Researcher: This site on a DUF5615 domain-containing protein from unclassified Betaproteobacteria mixes greasy helical side chains, an exposed loop and positively charged arginines. A binder has to cover the nonpolar surface without stranding polar groups away from water. My starting point is a nanobody, with residues numbered sequentially along each chain.

Target: MLLLIDENVPDSVAKFFAARGHEVRFVRDLFPGGTPDPVIATWGNRVSAIVVTWDHDFEHLISRVPKGSKSAFHRLGRISFRCREPRGLELAQRWIASIEFHYEQALSRDDIRMIIQIQENGFKAW

Starting nanobody: EVQLVESGGGVVQPGGSLRLSCVASRIIDDFSMFAWYRQTPGNQRDWLATITGGDSTYYADSVKGRFTVSRDNAKNTVYLQMNSLRPEDTALYYCRDFNGEYWGQGTLVTVSS

Here is the predicted structure of the unmutated complex.
Amino acid sequence: MLLLIDENVPDSVAKFFAARGHEVRFVRDLFPGGTPDPVIATWGNRVSAIVVTWDHDFEHLISRVPKGSKSAFHRLGRISFRCREPRGLELAQRWIASIEFHYEQALSRDDIRMIIQIQENGFKAW
Amino acid sequence: EVQLVESGGGVVQPGGSLRLSCVASRIIDDFSMFAWYRQTPGNQRDWLATITGGDSTYYADSVKGRFTVSRDNAKNTVYLQMNSLRPEDTALYYCRDFNGEYWGQGTLVTVSS
Repeated sequence: MLLLIDENVPDSVAKFFAARGHEVRFVRDLFPGGTPDPVIATWGNRVSAIVVTWDHDFEHLISRVPKGSKSAFHRLGRISFRCREPRGLELAQRWIASIEFHYEQALSRDDIRMIIQIQENGFKAW
Repeated sequence: EVQLVESGGGVVQPGGSLRLSCVASRIIDDFSMFAWYRQTPGNQRDWLATITGGDSTYYADSVKGRFTVSRDNAKNTVYLQMNSLRPEDTALYYCRDFNGEYWGQGTLVTVSS
């Protein structure tokens, strides 16, 4: 997977994904200050990236796209953590096989994006 | 490797206009994605404008209505038209190609009375 790591993601989580063999790129390194989320999302969609975010950081971007227009970001995946920051690494380790499974399933679809939410007590995929 | 060459910077009075050019060493097309950034001493580069596929454009609030990004694919060139320039627009202006994360060397714009 090509992962775009948002600014609020713990380094331990990013290092875990890299150690698992995924390509990790940091939003802060690719996009200097003030680069808006729609520009980052447009680039991510073109390269079929998966944005790793904490809480609601990228949800406002998707909520701005009308439901009938979701094809505009049909190649942009998302892994959202809805948990306390210290739990991030443990939950990433717990769900990594499920994350990778859903990624492989996404590759077989016309809409190749993966949308996952990791919660304190659960895992949600779309 | 892509090379980007910015030009068109200079000294201009407040309220004046400049057009910056960014010539790419690669063939650009309707799917090419470019941005303009600027930098003042001691600060990080600040995003100004982006042009994406289908000539869709995005602007920072500080330049919206004054700056216009455009491109001419036949000339491998991206433009930044800057109108109603202010002293706070004084900066080094950079072009960026998102296809492979390339930057230009920058062109200096000075707005002074």

Modeller: All the structures and binding effects here come from computation, not measurement. Initially, binder Met33, Thr50, Thr52, Tyr58 and Phe98 cover the target helix carrying Pro38, Val39, Thr42 and Trp43. Framework residues Tyr37, Trp47 and Trp103 hold the target loop from Pro32 to Pro36. Binder Glu101 pairs with target Arg25, and the backbone of binder Phe31 hydrogen-bonds to target Arg46.

Researcher: Does Ser32His/Thr52Pro/Glu101Gln in the nanobody leave binding intact?

Modeller: No, it is predicted to impair binding severely. In the starting design, Ser32 in CDR1 grazes target Arg46, Thr52 in CDR2 rests against target Thr42, and Glu101 in CDR3 forms the salt bridge to target Arg25. No reliable pose emerges for the variant, so the lost charge and proline's backbone constraint are only possible causes.

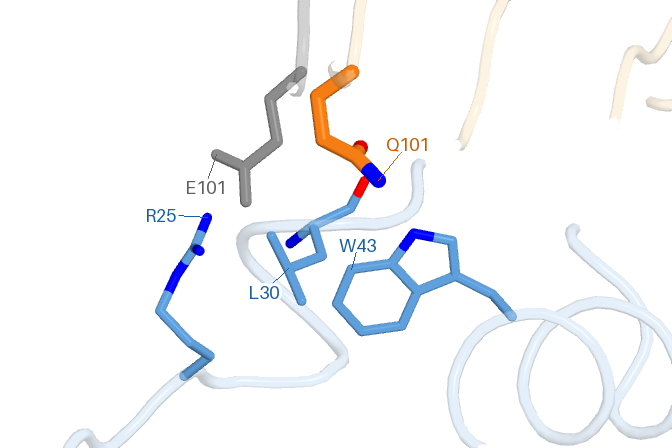
Glu101Gln, with the old side chain gray, the new one orange, and target Arg25, Leu30 and Trp43 blue. The close-ups each come from a single predicted structure, whose polar contacts are dashed; some don't hold up in repeat predictions, and the text doesn't count them.

Researcher: Would ordering Ser32Gly/Thr52Val/Phe98Trp give me a better binder than I have now?

Modeller: No, the prediction is a worse binder. Binder Phe98 lies against target Phe31 and Trp43, where a larger indole might not fit. The variant's placement is uncertain, though, and that mutation cannot be separated from the other two.

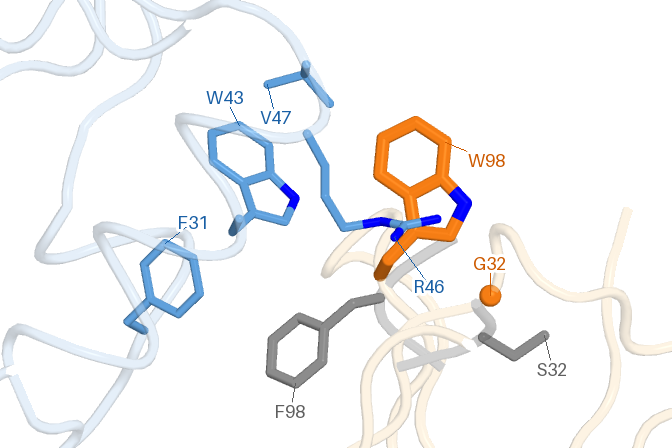
Phe98Trp and Ser32Gly with target Phe31, Trp43, Arg46 and Val47.

Researcher: True or false: Thr52Arg/Glu101Gln would outperform the starting design.

Modeller: False, it is expected to underperform badly. Glutamine again removes the charge facing target Arg25, while a long cation replaces the small threonine beside target Thr42, a helical turn from Arg46. Either could be costly, but there is no dependable structure to show it.

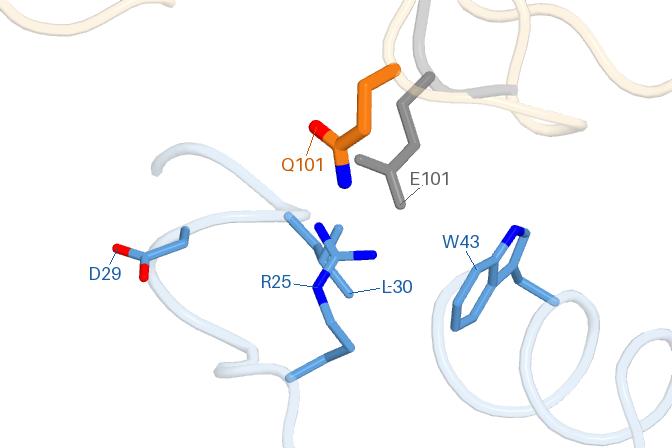
Glu101Gln laid onto the earlier design's pose, with target Arg25, Asp29, Leu30 and Trp43.

Researcher: What is the expected outcome of Phe31Ile/Arg96Gln/Phe98Val?

Modeller: Binding is predicted to be greatly impaired relative to the start. Binder Arg96 hydrogen-bonds to the backbone of target Leu30, which a shorter glutamine may not reach. Valine also offers target Phe31 and Trp43 much less surface than binder Phe98. Both are inferences, since the new contacts are unresolved.

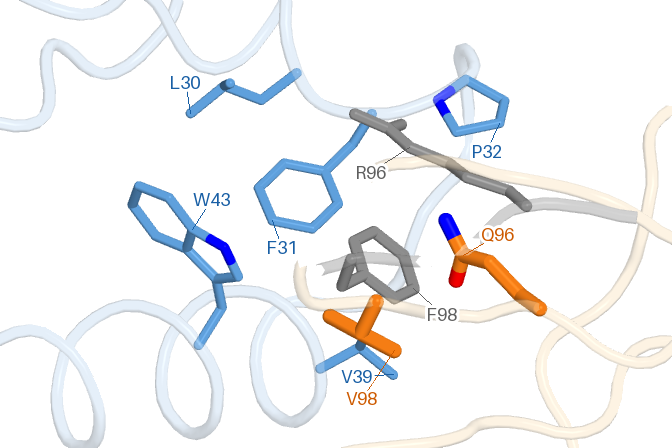
Phe98Val and Arg96Gln with target Leu30, Phe31, Pro32, Val39 and Trp43.

Researcher: Does Thr52Gly/Gly53Leu/Arg96His strengthen the hold on the target?

Modeller: No, modelled binding gets much weaker. The design removes the side chain against target Thr42, adds bulk where glycine skims target Arg46, and shortens the residue that reaches target Leu30. Without a trustworthy pose, I cannot divide the blame.

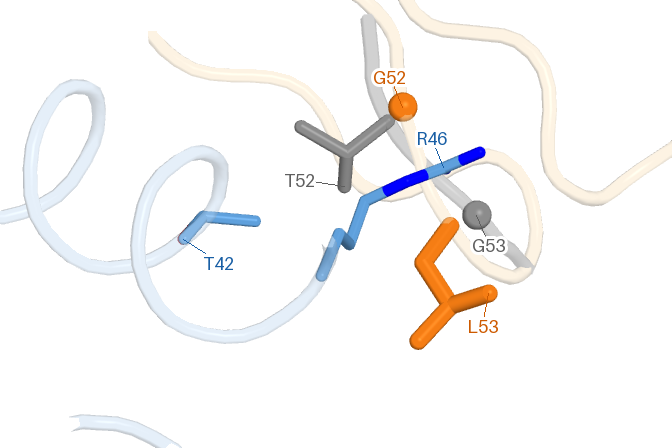
Gly53Leu and Thr52Gly laid onto the earlier design's pose, with target Thr42 and Arg46.

Researcher: Does binding survive Met33Glu/Gly53Asp/Tyr58Phe?

Modeller: No, computed binding suffers heavily. Binder Met33 sits against target Val39 and Trp43, and binder Tyr58 against target Pro38 and Val39. Burying a carboxylate in methionine's greasy surroundings is a plausible penalty, although the variant has no well-defined placement to confirm it.

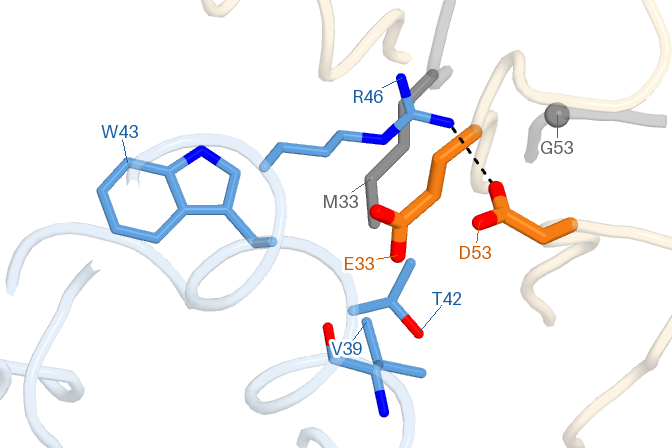
Met33Glu and Gly53Asp with target Val39, Thr42, Trp43 and Arg46.

Researcher: Would I get a better binder by ordering Phe31Asn/Tyr58Trp?

Modeller: Yes, a better binder is predicted, and it becomes the current lead. Binder position 31 bonds to target Arg46 through its backbone, so asparagine keeps that contact. At binder position 58, the packing shifts from target Pro38 and Val39 to Val39 and Thr42. The broader ring may suit the helix, but either mutation could supply the gain.

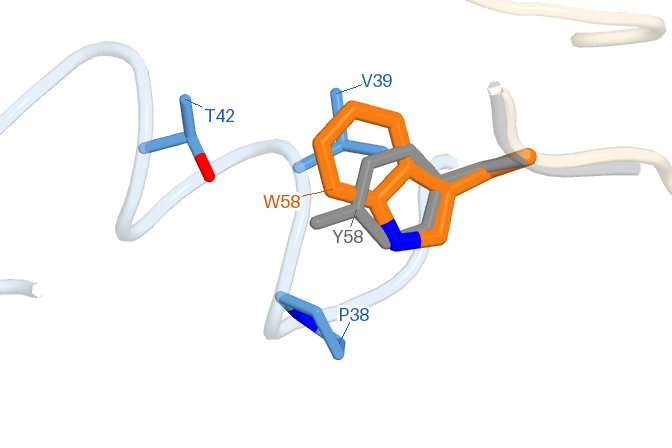
Tyr58Trp with target Pro38, Val39 and Thr42.

Researcher: True or false: Met33Pro/Thr52Ala/Phe98Leu would beat the current lead.

Modeller: False, it is predicted to fall far short. In the lead, binder Met33 covers target Val39, Thr42 and Trp43, binder Thr52 brushes target Thr42, and binder Phe98 meets target Phe31 and Trp43. Shrinking all three could hollow out the interface, though the resulting arrangement is uncertain.

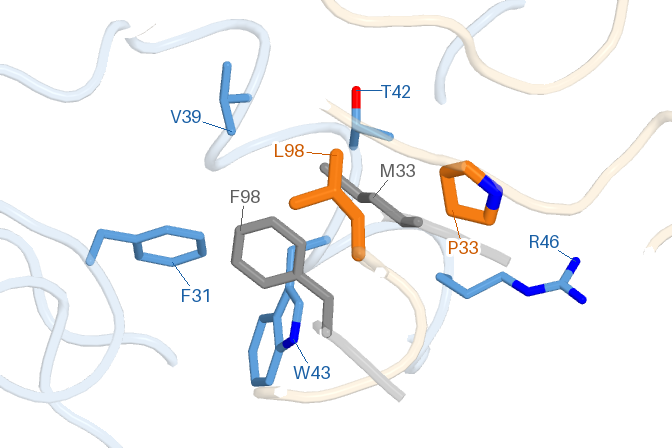
Phe98Leu and Met33Pro with target Phe31, Val39, Thr42, Trp43 and Arg46.

Researcher: How should Gly54Asp/Ser56Arg/Phe98Met compare with the current lead?

Modeller: Improved binding is expected, so this design takes over as lead. Binder positions 54 and 56 previously make no steady contact; now Asp54 forms a salt bridge with target Arg46, although Arg56 brings a like charge near it. Binder Met98 keeps the packing with target Phe31 and the backbone bond to Trp43, while its side chain trades Trp43 for Val39.

Binder Asp30, Met33 and Thr52 also gain contacts with target Arg46, as Met33 leaves target Val39. Fuller engagement of that arginine may outweigh the repulsion.

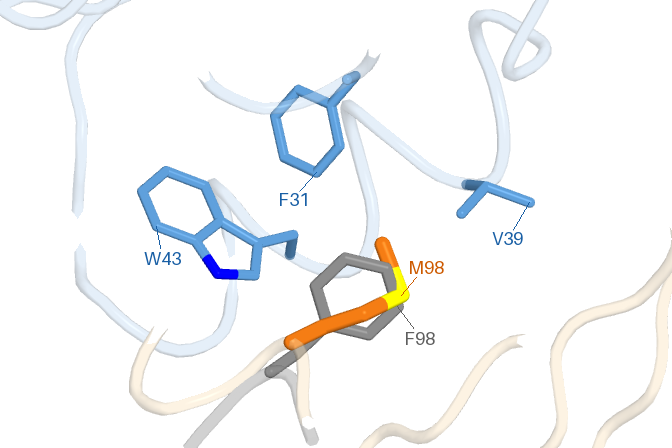
Phe98Met with target Phe31, Val39 and Trp43.

Researcher: Does Asp29Pro/Asn99Asp/Glu101Gly tighten the grip?

Modeller: No, predicted binding gets weaker. Binder position 29 has no steady contact either way. Binder Asp99 gains a salt bridge to target Arg46, but binder Asp30, Thr52 and Asp54 lose their contacts with it. Glycine at 101 gives up both the bridge to target Arg25 and the packing with Leu30. The losses seem to outweigh the new pair.

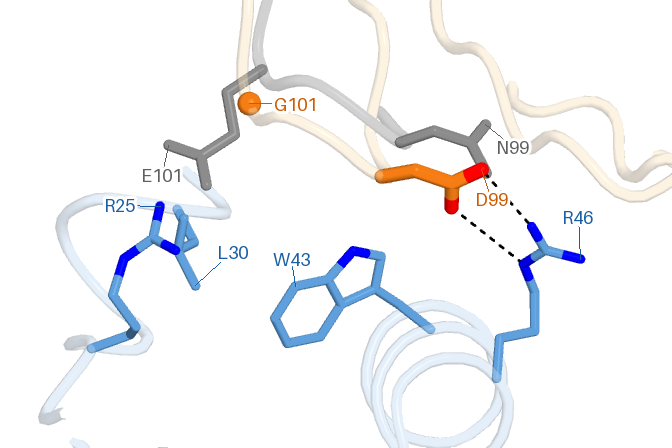
Glu101Gly and Asn99Asp with target Arg25, Leu30, Trp43 and Arg46.

Researcher: Is binding preserved with Asp30Gly/Asn31Arg/Trp58Phe?

Modeller: No, it is computed to be far poorer. Binder Asp30 and Asn31 both offer backbone hydrogen bonds to target Arg46. Removing an acid and adding a base there could repel it, while the smaller ring may cover less of the target helix. No convincing pose is available to check either idea.

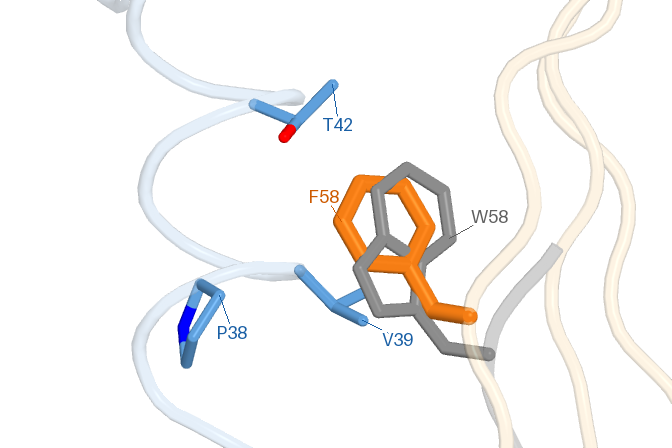
Trp58Phe with target Pro38, Val39 and Thr42.

Researcher: Would ordering Ser32Gly/Thr52Val/Asn99Asp get me a better binder?

Modeller: Yes, it is modelled as a better binder and becomes the current lead. Where binder Asn99 only grazes target Trp43, Asp99 pairs with target Arg46, this time with binder Glu101 retained. Binder Gly32 and Val52 touch the target lightly, and Met33 regains target Val39. Target Arg46 loses its bonds to binder Asp30 and Asp54, but also escapes the charge of binder Arg56.

Ser32Gly and Thr52Val also appear in the earlier losing design with Phe98Trp, so a combination's failure need not condemn each mutation.

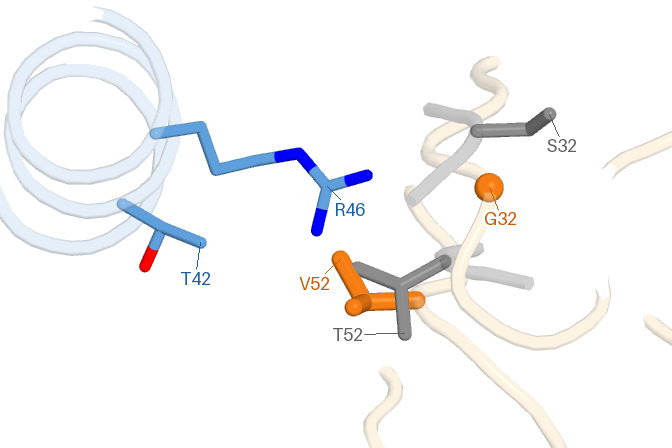
Thr52Val and Ser32Gly with target Thr42 and Arg46.

Researcher: True or false: Asn31Tyr/Gly32Ser/Glu101Arg would outperform the current lead.

Modeller: False, it is expected to underperform by a wide margin. Binder positions 31 and 32 keep their contacts with target Arg46. Binder Arg101 lies against target Leu30, but replaces the salt bridge to target Arg25 with a like-charge encounter, making charge reversal the likeliest cause.

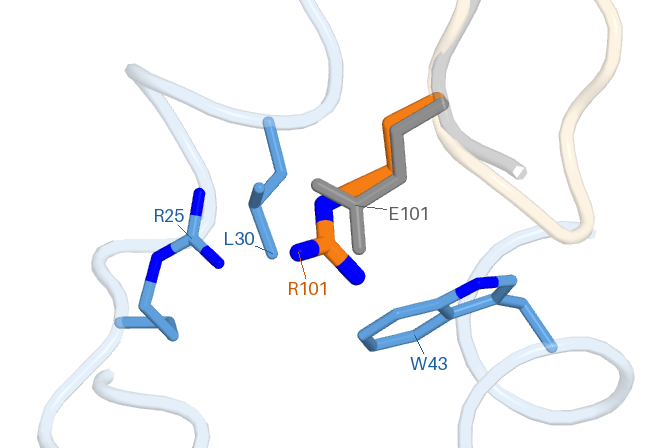
Glu101Arg with target Arg25, Leu30 and Trp43.

Researcher: Give me the expected outcome of Thr50Asp/Arg56Tyr.

Modeller: Predicted binding is strongly impaired relative to the lead. Binder Thr50 nestles against target Val39, whereas aspartate hardly reaches it, and binder Tyr56 loses arginine's light touch on target Thr42. Binder Met33 also leaves target Val39, and binder Arg45 and Trp47 lose their backbone bonds to target Gly33, which bonds to binder Gln44 instead. A charge beside the nonpolar valine may be displacing the wider interface.

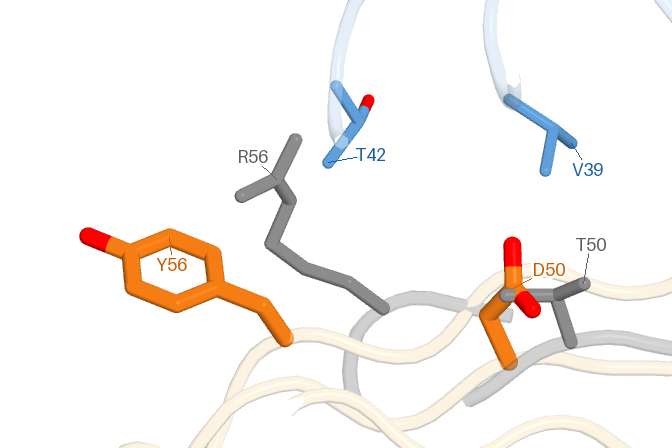
Arg56Tyr and Thr50Asp with target Val39 and Thr42.

Researcher: Does Gly32Tyr/Asp99Asn strengthen binding?

Modeller: No, the computed hold is weaker. Tyrosine, like glycine, only skims target Arg46. Asparagine resembles aspartate in shape but lacks its charge, and the salt bridge to that arginine fades to a glancing contact. That suggests the charge matters, though tyrosine may contribute.

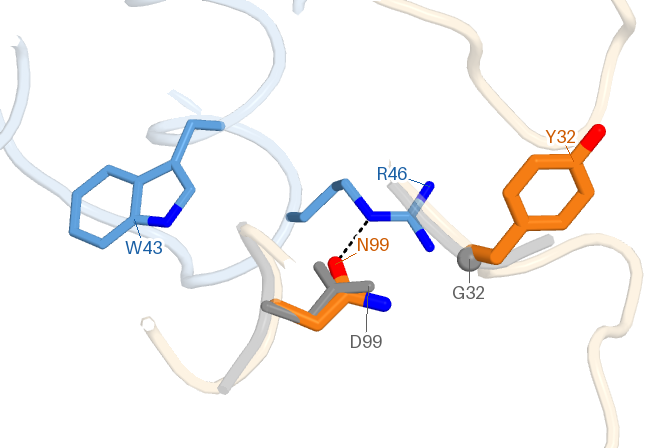
Asp99Asn and Gly32Tyr with target Trp43 and Arg46.

Researcher: Does Gly32Asp/Arg56Asn/Asp99Asn leave binding intact?

Modeller: No, a large loss is predicted. The bridge from binder position 99 to target Arg46 disappears again, and binder Asn56 makes no lasting contact. Binder Asp32 brushes that arginine without pairing, so an acid apparently needs suitable geometry as well as proximity.

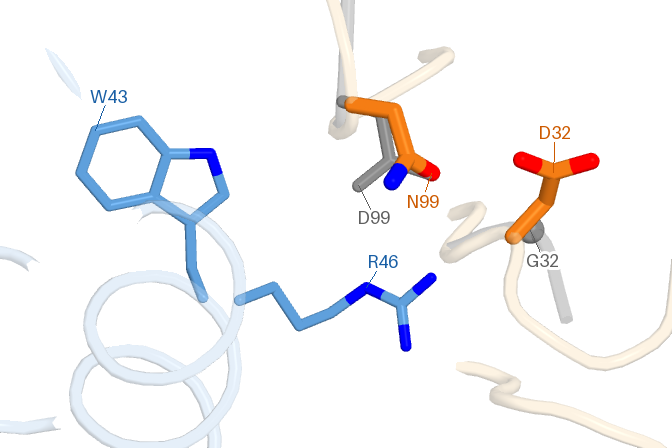
Asp99Asn and Gly32Asp with target Trp43 and Arg46.

Researcher: Would Asn31Asp/Trp58Phe be a better binder to order?

Modeller: No, the prediction is a roughly equivalent binder, so the lead stays. Binder Asp31 keeps the backbone bond to target Arg46, and binder Phe58 keeps target Val39 while letting go of Thr42. Unless the mutations offset each other, tryptophan's extra reach is dispensable. That also points toward the CDR1 mutations in the Asp30Gly/Asn31Arg/Trp58Phe loss, albeit on a different background.

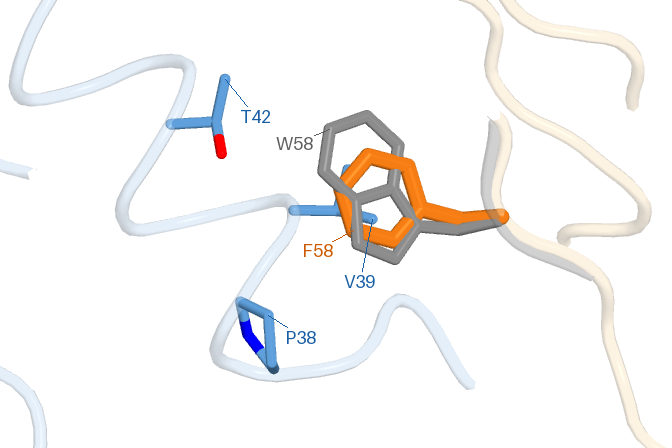
Trp58Phe with target Pro38, Val39 and Thr42.

Researcher: True or false: Gly32Gln/Thr50Asp/Arg96Tyr would beat the current lead.

Modeller: False, its modelled binding is far worse. It adds bulk near target Arg46, again puts an acid at the position facing target Val39, and removes the arginine bonded to target Leu30. The complex cannot be placed with confidence, so these remain suspects only.

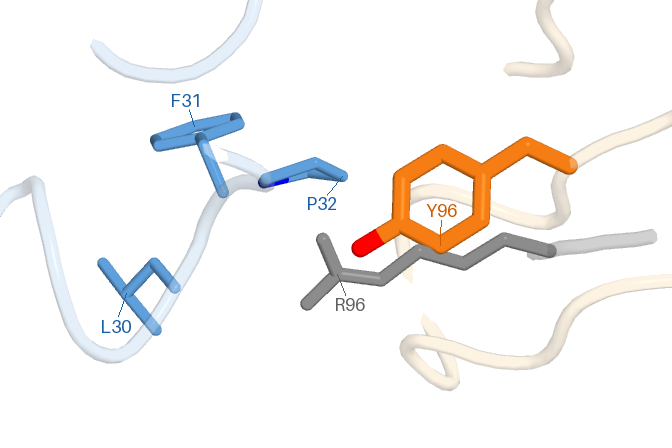
Arg96Tyr with target Leu30, Phe31 and Pro32.

Researcher: What do you expect from Asn31Glu/Val52Gly/Arg96Phe?

Modeller: Binding is predicted to be impaired relative to the lead. Binder Glu31 adds a salt bridge to target Arg46, while binder Gly52 loses valine's light contacts. Binder Phe96 exchanges the hydrogen bond to target Leu30 for packing against target Phe31. Binder Met98 gains target Val39 and Trp43 as binder Met33 loses that valine. The lost hydrogen bond or a looser CDR2 may matter, but these mixed contacts do not clearly explain the result.

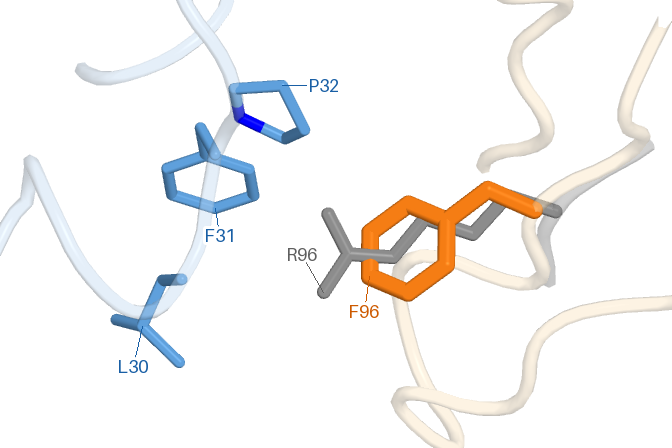
Arg96Phe with target Leu30, Phe31 and Pro32.

Researcher: Which design is best overall?

Modeller: The one carrying Phe31Asn/Ser32Gly/Thr52Val/Gly54Asp/Ser56Arg/Tyr58Trp/Phe98Met/Asn99Asp. It is predicted to bind far better than the start, with moderate confidence in its interface.

Final sequence: EVQLVESGGGVVQPGGSLRLSCVASRIIDDNGMFAWYRQTPGNQRDWLATIVGDDRTWYADSVKGRFTVSRDNAKNTVYLQMNSLRPEDTALYYCRDMDGEYWGQGTLVTVSS

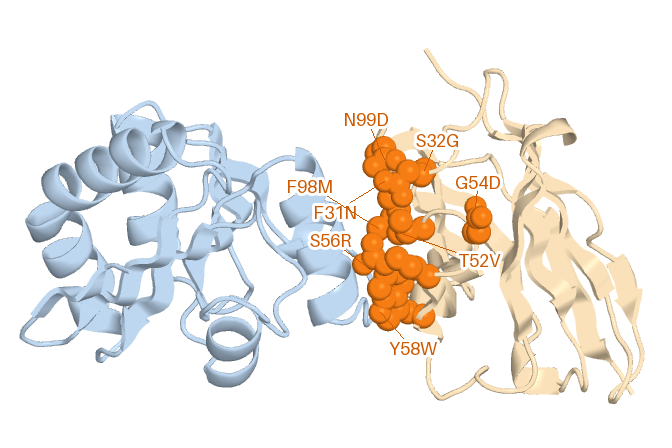
The whole final complex, with the target pale blue, the binder pale orange, and side chains that differ from the start as orange spheres.

Researcher: So what does this target want from a binder?

Modeller: The predictions favor acids at binder positions 99 and 101, paired with target Arg46 and Arg25 respectively. Over the target's nonpolar patch of Phe31, Val39 and Trp43, they favor uncharged binder side chains: methionine at 33, threonine at 50, an aromatic ring at 58, and methionine or phenylalanine at 98. They also favor keeping binder Arg96 bonded to the backbone of target Leu30. Framework Tyr37, Arg45, Trp47 and Trp103 hold the target loop, though no design varies them, while binder position 31 works through its backbone and appears more tolerant.

The predictions argue against neutralizing either acid, reversing the charge at 101, placing acids at 33 or 50, and replacing Arg96. Because every design combines mutations, each of these preferences is an inference.